Q: What surface does the binder cover on this target, a DUF2507 domain-containing protein from Bacillus?

A: A largely hydrophobic patch of helices and adjoining loops, with some charged side chains. Every structure and binding effect discussed here is a computational prediction, not a measurement.

Q: The target sequence is: MQRKRGIFVKTEKTLLLDELTVSAFAVELLRHDLLDEILGKEKDFILYCAGKRIADKYPLYSIEEMVQFFNSAGWGILQLEKEKNDELQFSLTGSLITFRLQQKATFQLEAGFLAAQIQRQKKLIAECHEQTNNRREKVTFTVRWDIKDSVENNL

The starting binder, our initial reference, is: RRRRRRRSFKRRRRIEKLLERAEELLAALEEAFKRNGSPFLRQLISVLRFLVATLRDIIDEES

The predicted pose of the binder on its target:
Amino acid sequence: MQRKRGIFVKTEKTLLLDELTVSAFAVELLRHDLLDEILGKEKDFILYCAGKRIADKYPLYSIEEMVQFFNSAGWGILQLEKEKNDELQFSLTGSLITFRLQQKATFQLEAGFLAAQIQRQKKLIAECHEQTNNRREKVTFTVRWDIKDSVENNL
Amino acid sequence: RRRRRRRSFKRRRRIEKLLERAEELLAALEEAFKRNGSPFLRQLISVLRFLVATLRDIIDEES
């Protein structure tokens, strides 16, 4: 639940309850260092599924809500770059993203989250591919859906 | 045509083994929490419970 409440005095040195935060180190210790060791070879697949599970827990109905969720969750600055008939392309940037790219972290959790949110919004099966770019310090997510019908219609 | 019969079987087997290990680790962490719980240990248990639920969902969907 997001709160829209301003701080009345910026120079006041009291700790407000809504200003409590968790360090990026603490988050990365759990997410990158510990989970990588536990999940092993199936890490990307499992994280993609976990991302879809998070999206089911926090269903979102617009691109703007997804951007706000990324900010609130500390996942970075998400931006829609391109839209096509069967595809959306997002970029993900920020200082945490630059750091995670240097550590060769996976972004499959975010990819699964995006796939499930877009699937809900389009009402079509959607999947998401991530592509990292260390030089440009960004991750590109390509979410594609099938305009036609279901998964078992192939010959 | 069924082109993914053996790949799905191997993945499921690895995930089943991972679930067993995750459940064992979770049980050990819950015992440690009873002795000397901390905010970090609470977070770790919460993340691991979510992982276990995810792994169970994956296995159930592939059965």

In the binder's first helix and second helix, which parts face the target?

A: Mainly positions 11 to 25 in the first and 40 to 58 in the second. All substitutions are in the binder.

Q: Binder Asp57 forms a salt bridge with target Arg53, and Ile58 packs against target Phe45, Ile46 and Cys49. Does p.Asp57Tyr/p.Ile58Phe make a better binder?

A: No, a worse one is predicted, with no reliable placement. Losing the salt bridge or crowding the surface with aromatic rings could be responsible.

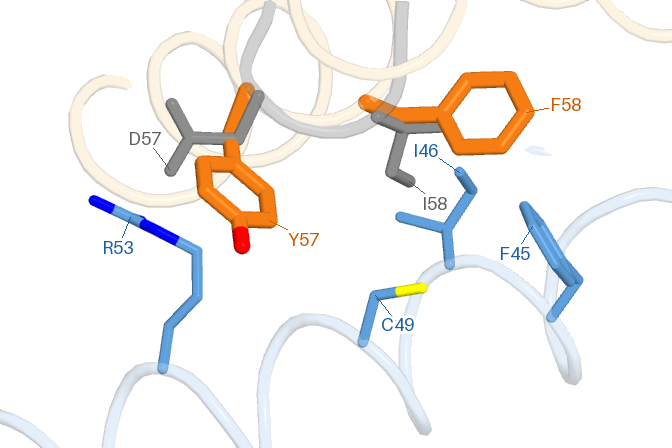
Substitutions p.Asp57Tyr/p.Ile58Phe, with old side chains gray, new ones orange, and target Phe45, Ile46, Cys49 and Arg53 blue. Throughout, dashed lines are the polar contacts of just the one model drawn; a bond that most other predictions lack is treated as absent in the text.

Q: Binder Arg11 pairs with target Glu42 and rests on Phe45, while binder Val47 grazes target Leu30. Is p.Arg11Leu/p.Val47His an upgrade?

A: No, a predicted downgrade, and its position is uncertain. Leucine cannot form a salt bridge, and polar histidine may suit the hydrophobic surface poorly.

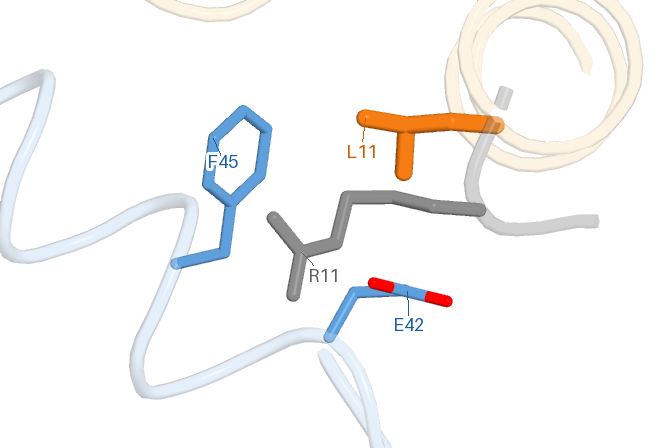
Substitution p.Arg11Leu beside target Glu42 and Phe45.

Q: Binder Leu18 contacts target Ile38 and Leu39, and Leu44 contacts target Leu30 and Leu34. Would swapping the reference for p.Leu18Ile/p.Leu44Ala improve our hit?

A: Yes, a predicted improvement, and it becomes the reference. Ile18 keeps its predecessor's partners and adds target Glu42 and Ile46, while Ala44 only brushes Leu30. Either the branched isoleucine or the reduced bulk may let the helices settle better.

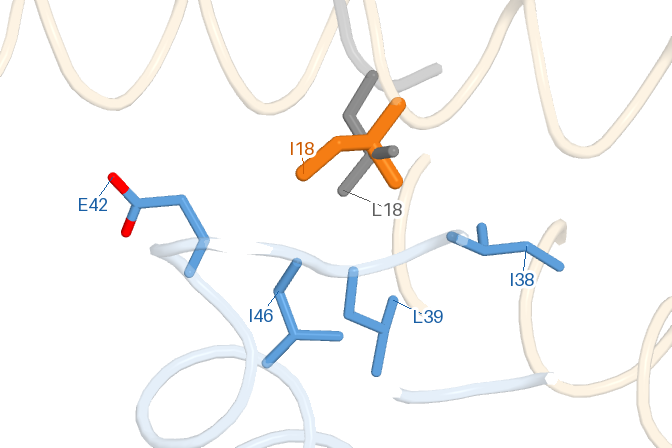
Substitution p.Leu18Ile with target Ile38, Leu39, Glu42 and Ile46.

Q: Binder Ile18 has those contacts, and Ala53 skims target Arg53. Does p.Ile18Met/p.Ala53Tyr make a better binder?

A: No, a far worse one in the prediction. No dependable pose emerges, so contacts cannot show whether the flexible methionine or bulky tyrosine is responsible.

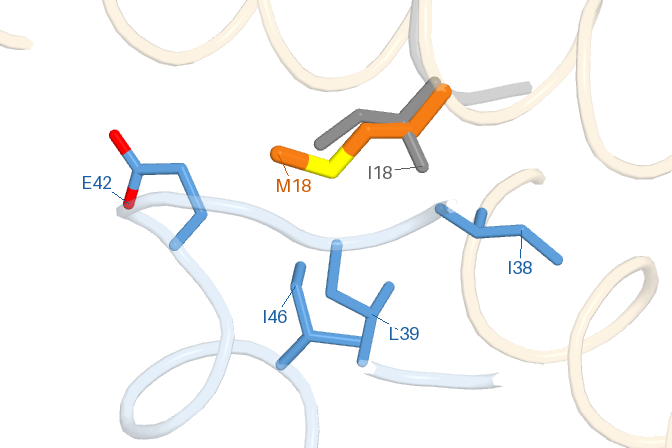
Substitution p.Ile18Met with target Ile38, Leu39, Glu42 and Ile46.

Q: Binder Arg14 forms a salt bridge with target Glu42 but also lies against positively charged Lys41. Is p.Arg14Ser an upgrade?

A: No, more of a predicted sidegrade, so the reference stays. Ser14 still touches Glu42, and binder Phe40 loses target Ala26. Giving up both an attraction and a repulsion may roughly cancel out.

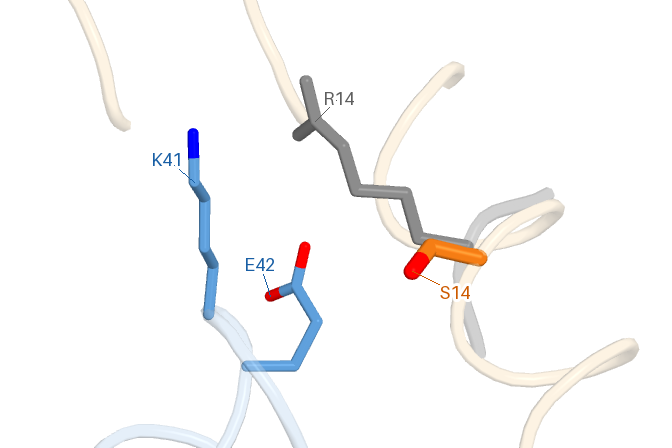
Substitution p.Arg14Ser near target Lys41 and Glu42.

Q: Binder Gln43 lies against target Leu30. Would switching to p.Gln43Met improve our hit?

A: Yes, an improvement is predicted, and it carries forward. Met43 reaches target Val22 and Val27 as well as Leu30; binder Pro39 gains target Leu20, and Ala44 packs on Leu30. A nonpolar chain probably suits this greasy patch better than an amide.

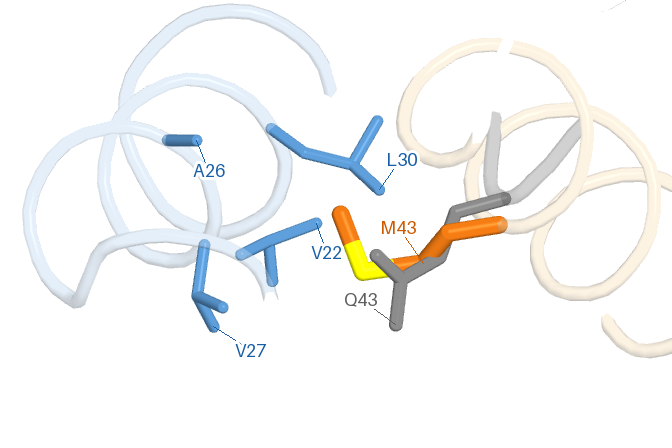
Substitution p.Gln43Met with target Val22, Ala26, Val27 and Leu30.

Q: Binder Arg14 pairs with target Glu42, Pro39 touches target Leu20, Leu51 touches target Leu39, and Thr54 touches target Cys49 and Ala50. Does p.Arg14Ser/p.Pro39Leu/p.Leu51Ile/p.Thr54Val make a better binder?

A: Yes, the prediction says so, and this is the new reference. Ser14 stays against Glu42, binder Leu39 meets target Val22, Ile51 shifts to target Leu35, and Val54 adds target Arg53. Binder Val47 also gains Leu35, though some contacts fade, including Met43's with target Val27. Replacing threonine's hydroxyl with a methyl plausibly suits this surface, but no substitution can take individual credit.

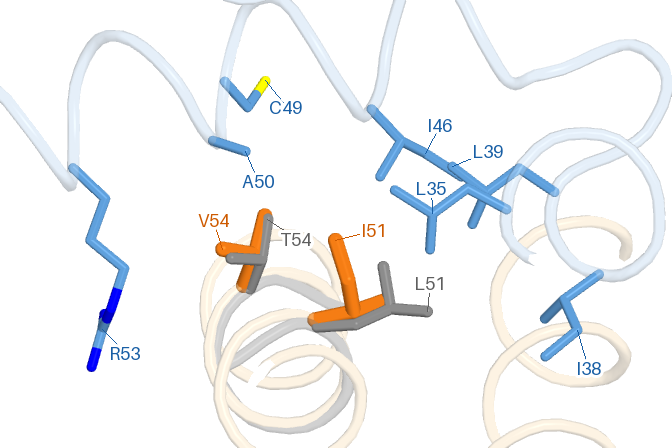
Substitutions p.Leu51Ile/p.Thr54Val with target residues including Leu35, Leu39, Cys49, Ala50 and Arg53.

Q: Binder Leu55 touches target Ile46, while Glu62 has no lasting contact. Is p.Leu55Met/p.Glu62Leu an upgrade?

A: Yes, a predicted upgrade, and both are kept. Met55 spans target Leu39 and Ile46, and binder Ile51 gains both, while Ile18 loses Ile46. Leu62 stays clear of the target. Methionine's reach may fill the interface better, although its effect is not isolated.

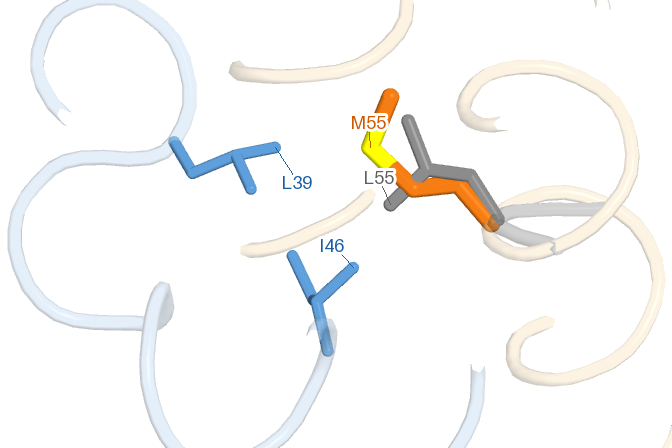
Substitution p.Leu55Met with target Leu39 and Ile46.

Q: Binder Glu23 has no steady partner, and Asp57 pairs with target Arg53. Would adopting p.Glu23Gln/p.Asp57Glu improve our hit?

A: No, it is computed as a lateral change and is not kept. Gln23 makes no steady contact either, and Glu57 preserves the salt bridge, suggesting that either acid serves.

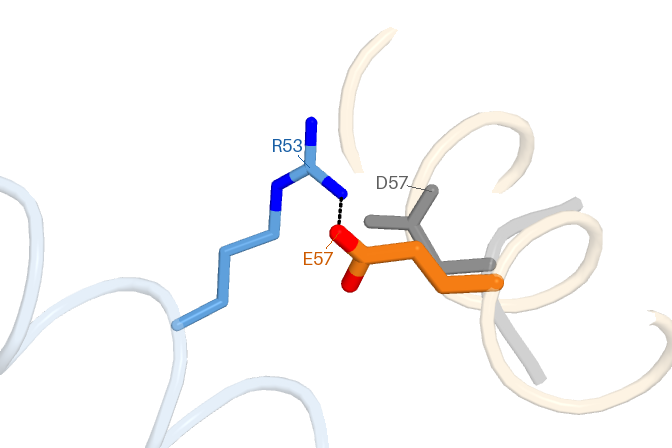
Substitution p.Asp57Glu beside target Arg53.

Q: Binder Arg21 brushes target Ile38, and Leu25 packs against it. Does p.Arg21Lys/p.Leu25Val make a better binder?

A: No, it is predicted to be no different. Lys21 grazes target Glu37 and Ile38. Val25 retains Ile38, and binder Leu48 now packs there too, perhaps compensating for the smaller side chain.

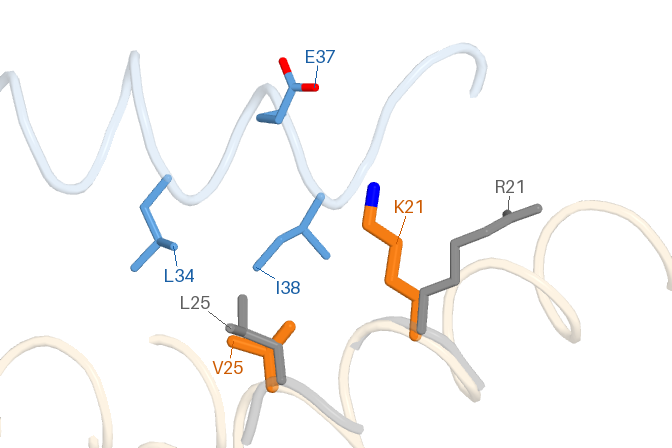
Substitutions p.Arg21Lys/p.Leu25Val with target Leu34, Glu37 and Ile38.

Q: Binder Ser14 hydrogen-bonds to target Glu42, and Ile15 sits against target Glu42, Phe45 and Ile46. Is p.Ser14Phe/p.Ile15Lys an upgrade?

A: No, a large predicted downgrade. Phe14 touches Glu42 without the hydrogen bond. Lys15 forms a salt bridge with Glu42 and keeps Phe45 but loses Ile46. Binder Arg11 loses its salt bridge and Phe45, and Ile51 loses target Leu35. The new charge pair apparently cannot make up for this disruption.

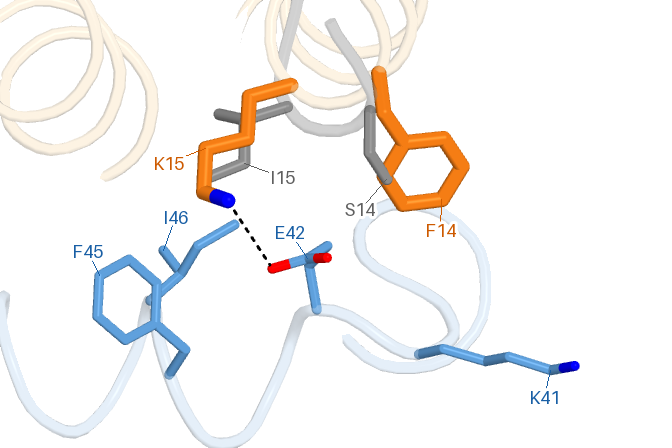
Substitutions p.Ser14Phe/p.Ile15Lys with target Lys41, Glu42, Phe45 and Ile46.

Q: Binder Ile18 contacts target Leu39 and Glu42, and Val47 contacts target Leu35. Ala44 skims target Leu30 and Leu34, and Leu48 skims Ile38. Would moving to p.Ile18Tyr/p.Ala44Gly/p.Val47Leu/p.Leu48Ala improve our hit?

A: No, a predicted setback. Tyr18 adds target Gly40 and a hydrogen bond to the Lys41 backbone, and Leu47 adds Leu30. Gly44 remains peripheral, and Ala48 loses touch. Binder Ile51 gives up target Ile46, and Val54 gives up Arg53. Tyrosine may displace the central packing, or glycine may weaken the helix.

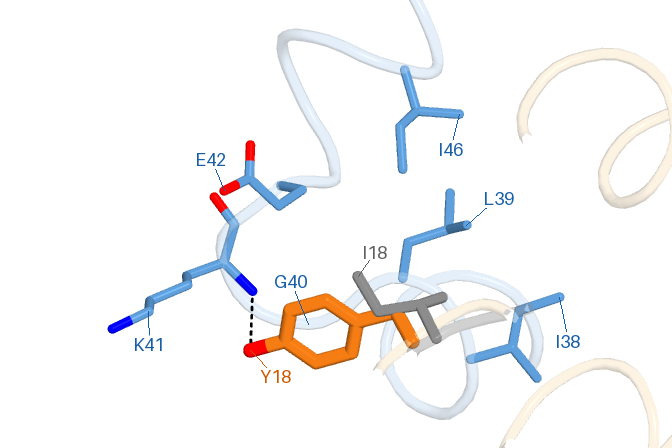
Substitution p.Ile18Tyr with target residues including Leu39, Gly40, Lys41 and Glu42.

Q: Binder Arg21 only just reaches target Ile38. Does p.Arg21Lys alone make a better binder?

A: No, the prediction is about the same. Lys21 has no stable contact, so this position probably contributes little.

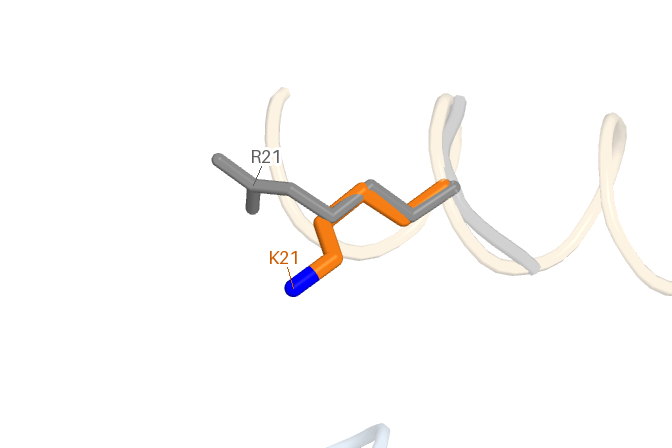
Substitution p.Arg21Lys, with no target residue close enough to draw.

Q: Binder Leu48 grazes target Ile38, and Asp57 pairs with target Arg53. Is p.Leu48Val/p.Asp57Glu an upgrade?

A: No, a predicted sidegrade. Val48 brushes target Leu34 instead, and the salt bridge persists. Trading one glancing contact for another seems to matter little.

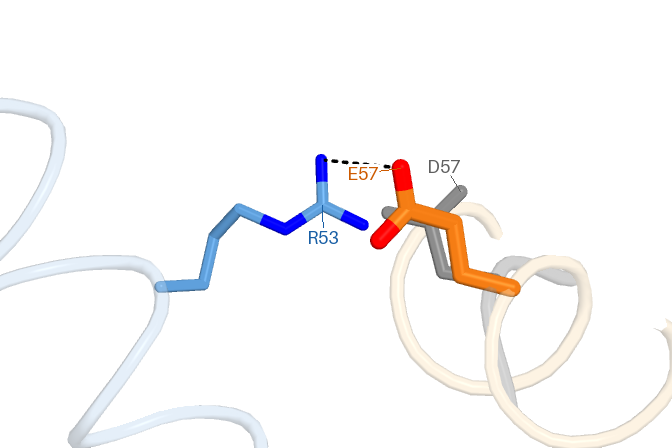
Substitution p.Asp57Glu with target Arg53.

Q: Binder Leu25 rests on target Ile38, and Asp57 pairs with target Arg53. Would taking p.Leu25Val/p.Asp57Glu improve our hit?

A: No, the modelled change is lateral. Both interactions survive, and binder Leu48 again packs against Ile38, so the chemistry appears equivalent.

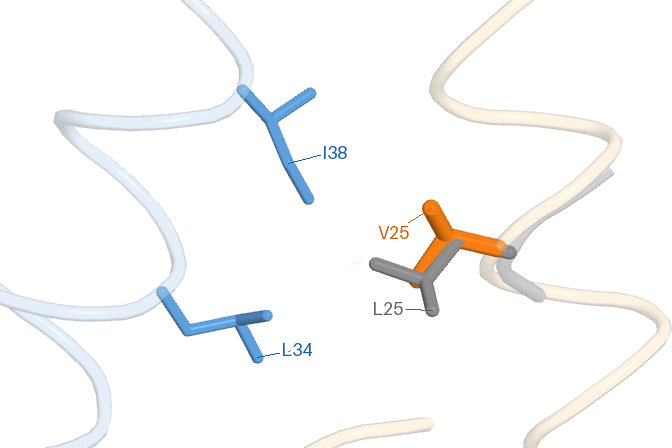
Substitution p.Leu25Val near target Leu34 and Ile38.

Q: Binder Ala53 lightly touches target Arg53, the partner of Asp57. Does p.Ala53Glu/p.Asp57Glu make a better binder?

A: No, no real difference is predicted. Glu57 keeps the salt bridge, but Glu53 hardly reaches the arginine, which may explain why the extra charge adds nothing.

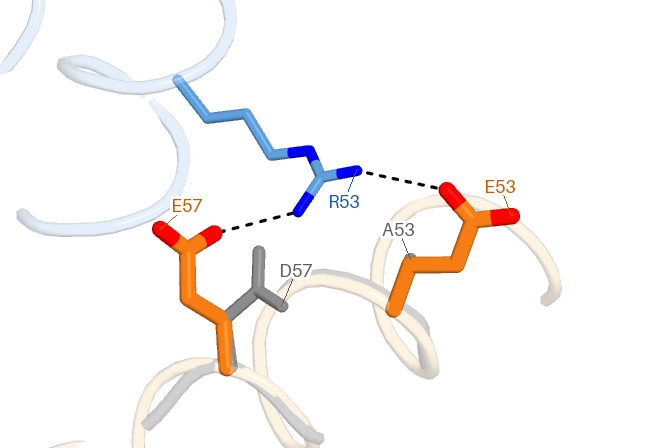
Substitutions p.Ala53Glu/p.Asp57Glu beside target Arg53.

Q: Binder Phe40 covers target Leu29 and Leu30, and Leu48 grazes target Ile38. Ala53 skims target Arg53, which pairs with Asp57. Is p.Phe40Ile/p.Leu48Phe/p.Ala53Arg/p.Asp57Asn an upgrade?

A: No, a predicted downgrade. Ile40 merely brushes target Ala26, Asn57 cannot keep the salt bridge, and binder Arg53 brings a like charge against target Arg53. These costs probably outweigh Phe48's new packing on target Leu34, Leu35 and Ile38.

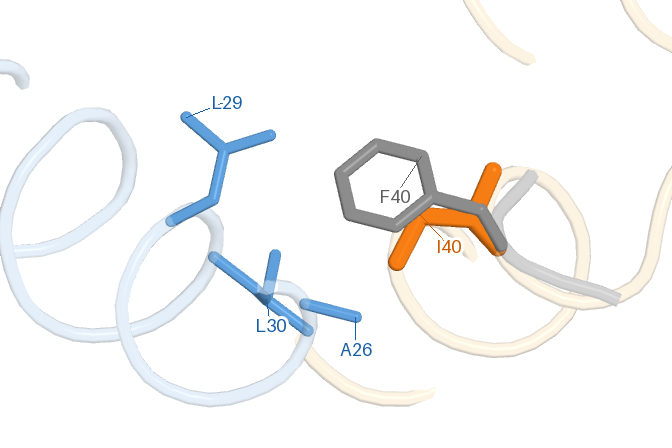
Substitution p.Phe40Ile with target Ala26, Leu29 and Leu30.

Q: Which candidate is best overall?

A: The reference that gained p.Leu55Met/p.Glu62Leu. It also carries p.Arg14Ser/p.Leu18Ile/p.Pro39Leu/p.Gln43Met/p.Leu44Ala/p.Leu51Ile/p.Thr54Val. It is predicted to bind far better than the start, with a confidently modelled interface.

Its sequence is: RRRRRRRSFKRRRSIEKILERAEELLAALEEAFKRNGSLFLRMAISVLRFIVAVMRDIIDELS

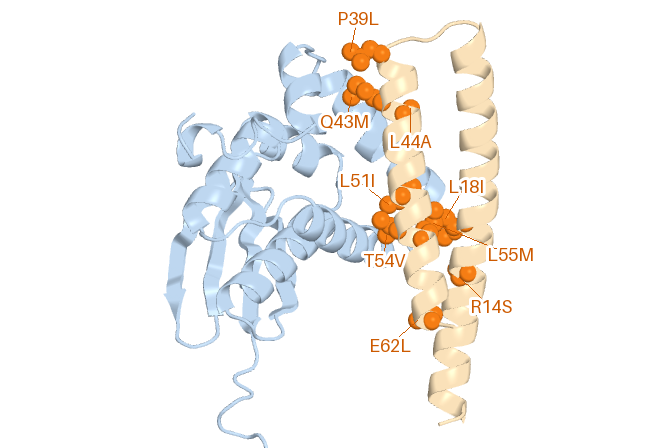
The final complex, with the target pale blue, the binder pale orange and side chains that differ from the start as orange spheres.

Q: What does this target want from a binder?

A: The predictions favor aliphatic side chains at binder positions 15, 18, 47, 51, 54, 55 and 58, covering target Leu35, Leu39, Phe45, Ile46, Cys49 and Ala50. Binder Phe50 lies over target Ala50, Arg53 and Ile54, and leucine or valine at 25 covers target Ile38. Binder Leu39, Phe40 and Met43 cover the patch around target Val22, Leu29 and Leu30, with methionine at 43 the only gain shown in isolation.

Among polar contacts, they favor binder Arg11 and Ser14 facing target Glu42, although arginine at 14 does about as well, and either acid at 57 facing target Arg53.

They disfavor candidates that remove the salt bridges from 11 or 57, put lysine at 15 or arginine at 53, shrink Phe40, or place aromatic rings at 14, 18, 53 or 58. Each warning comes from combined substitutions, so the individual causes remain uncertain.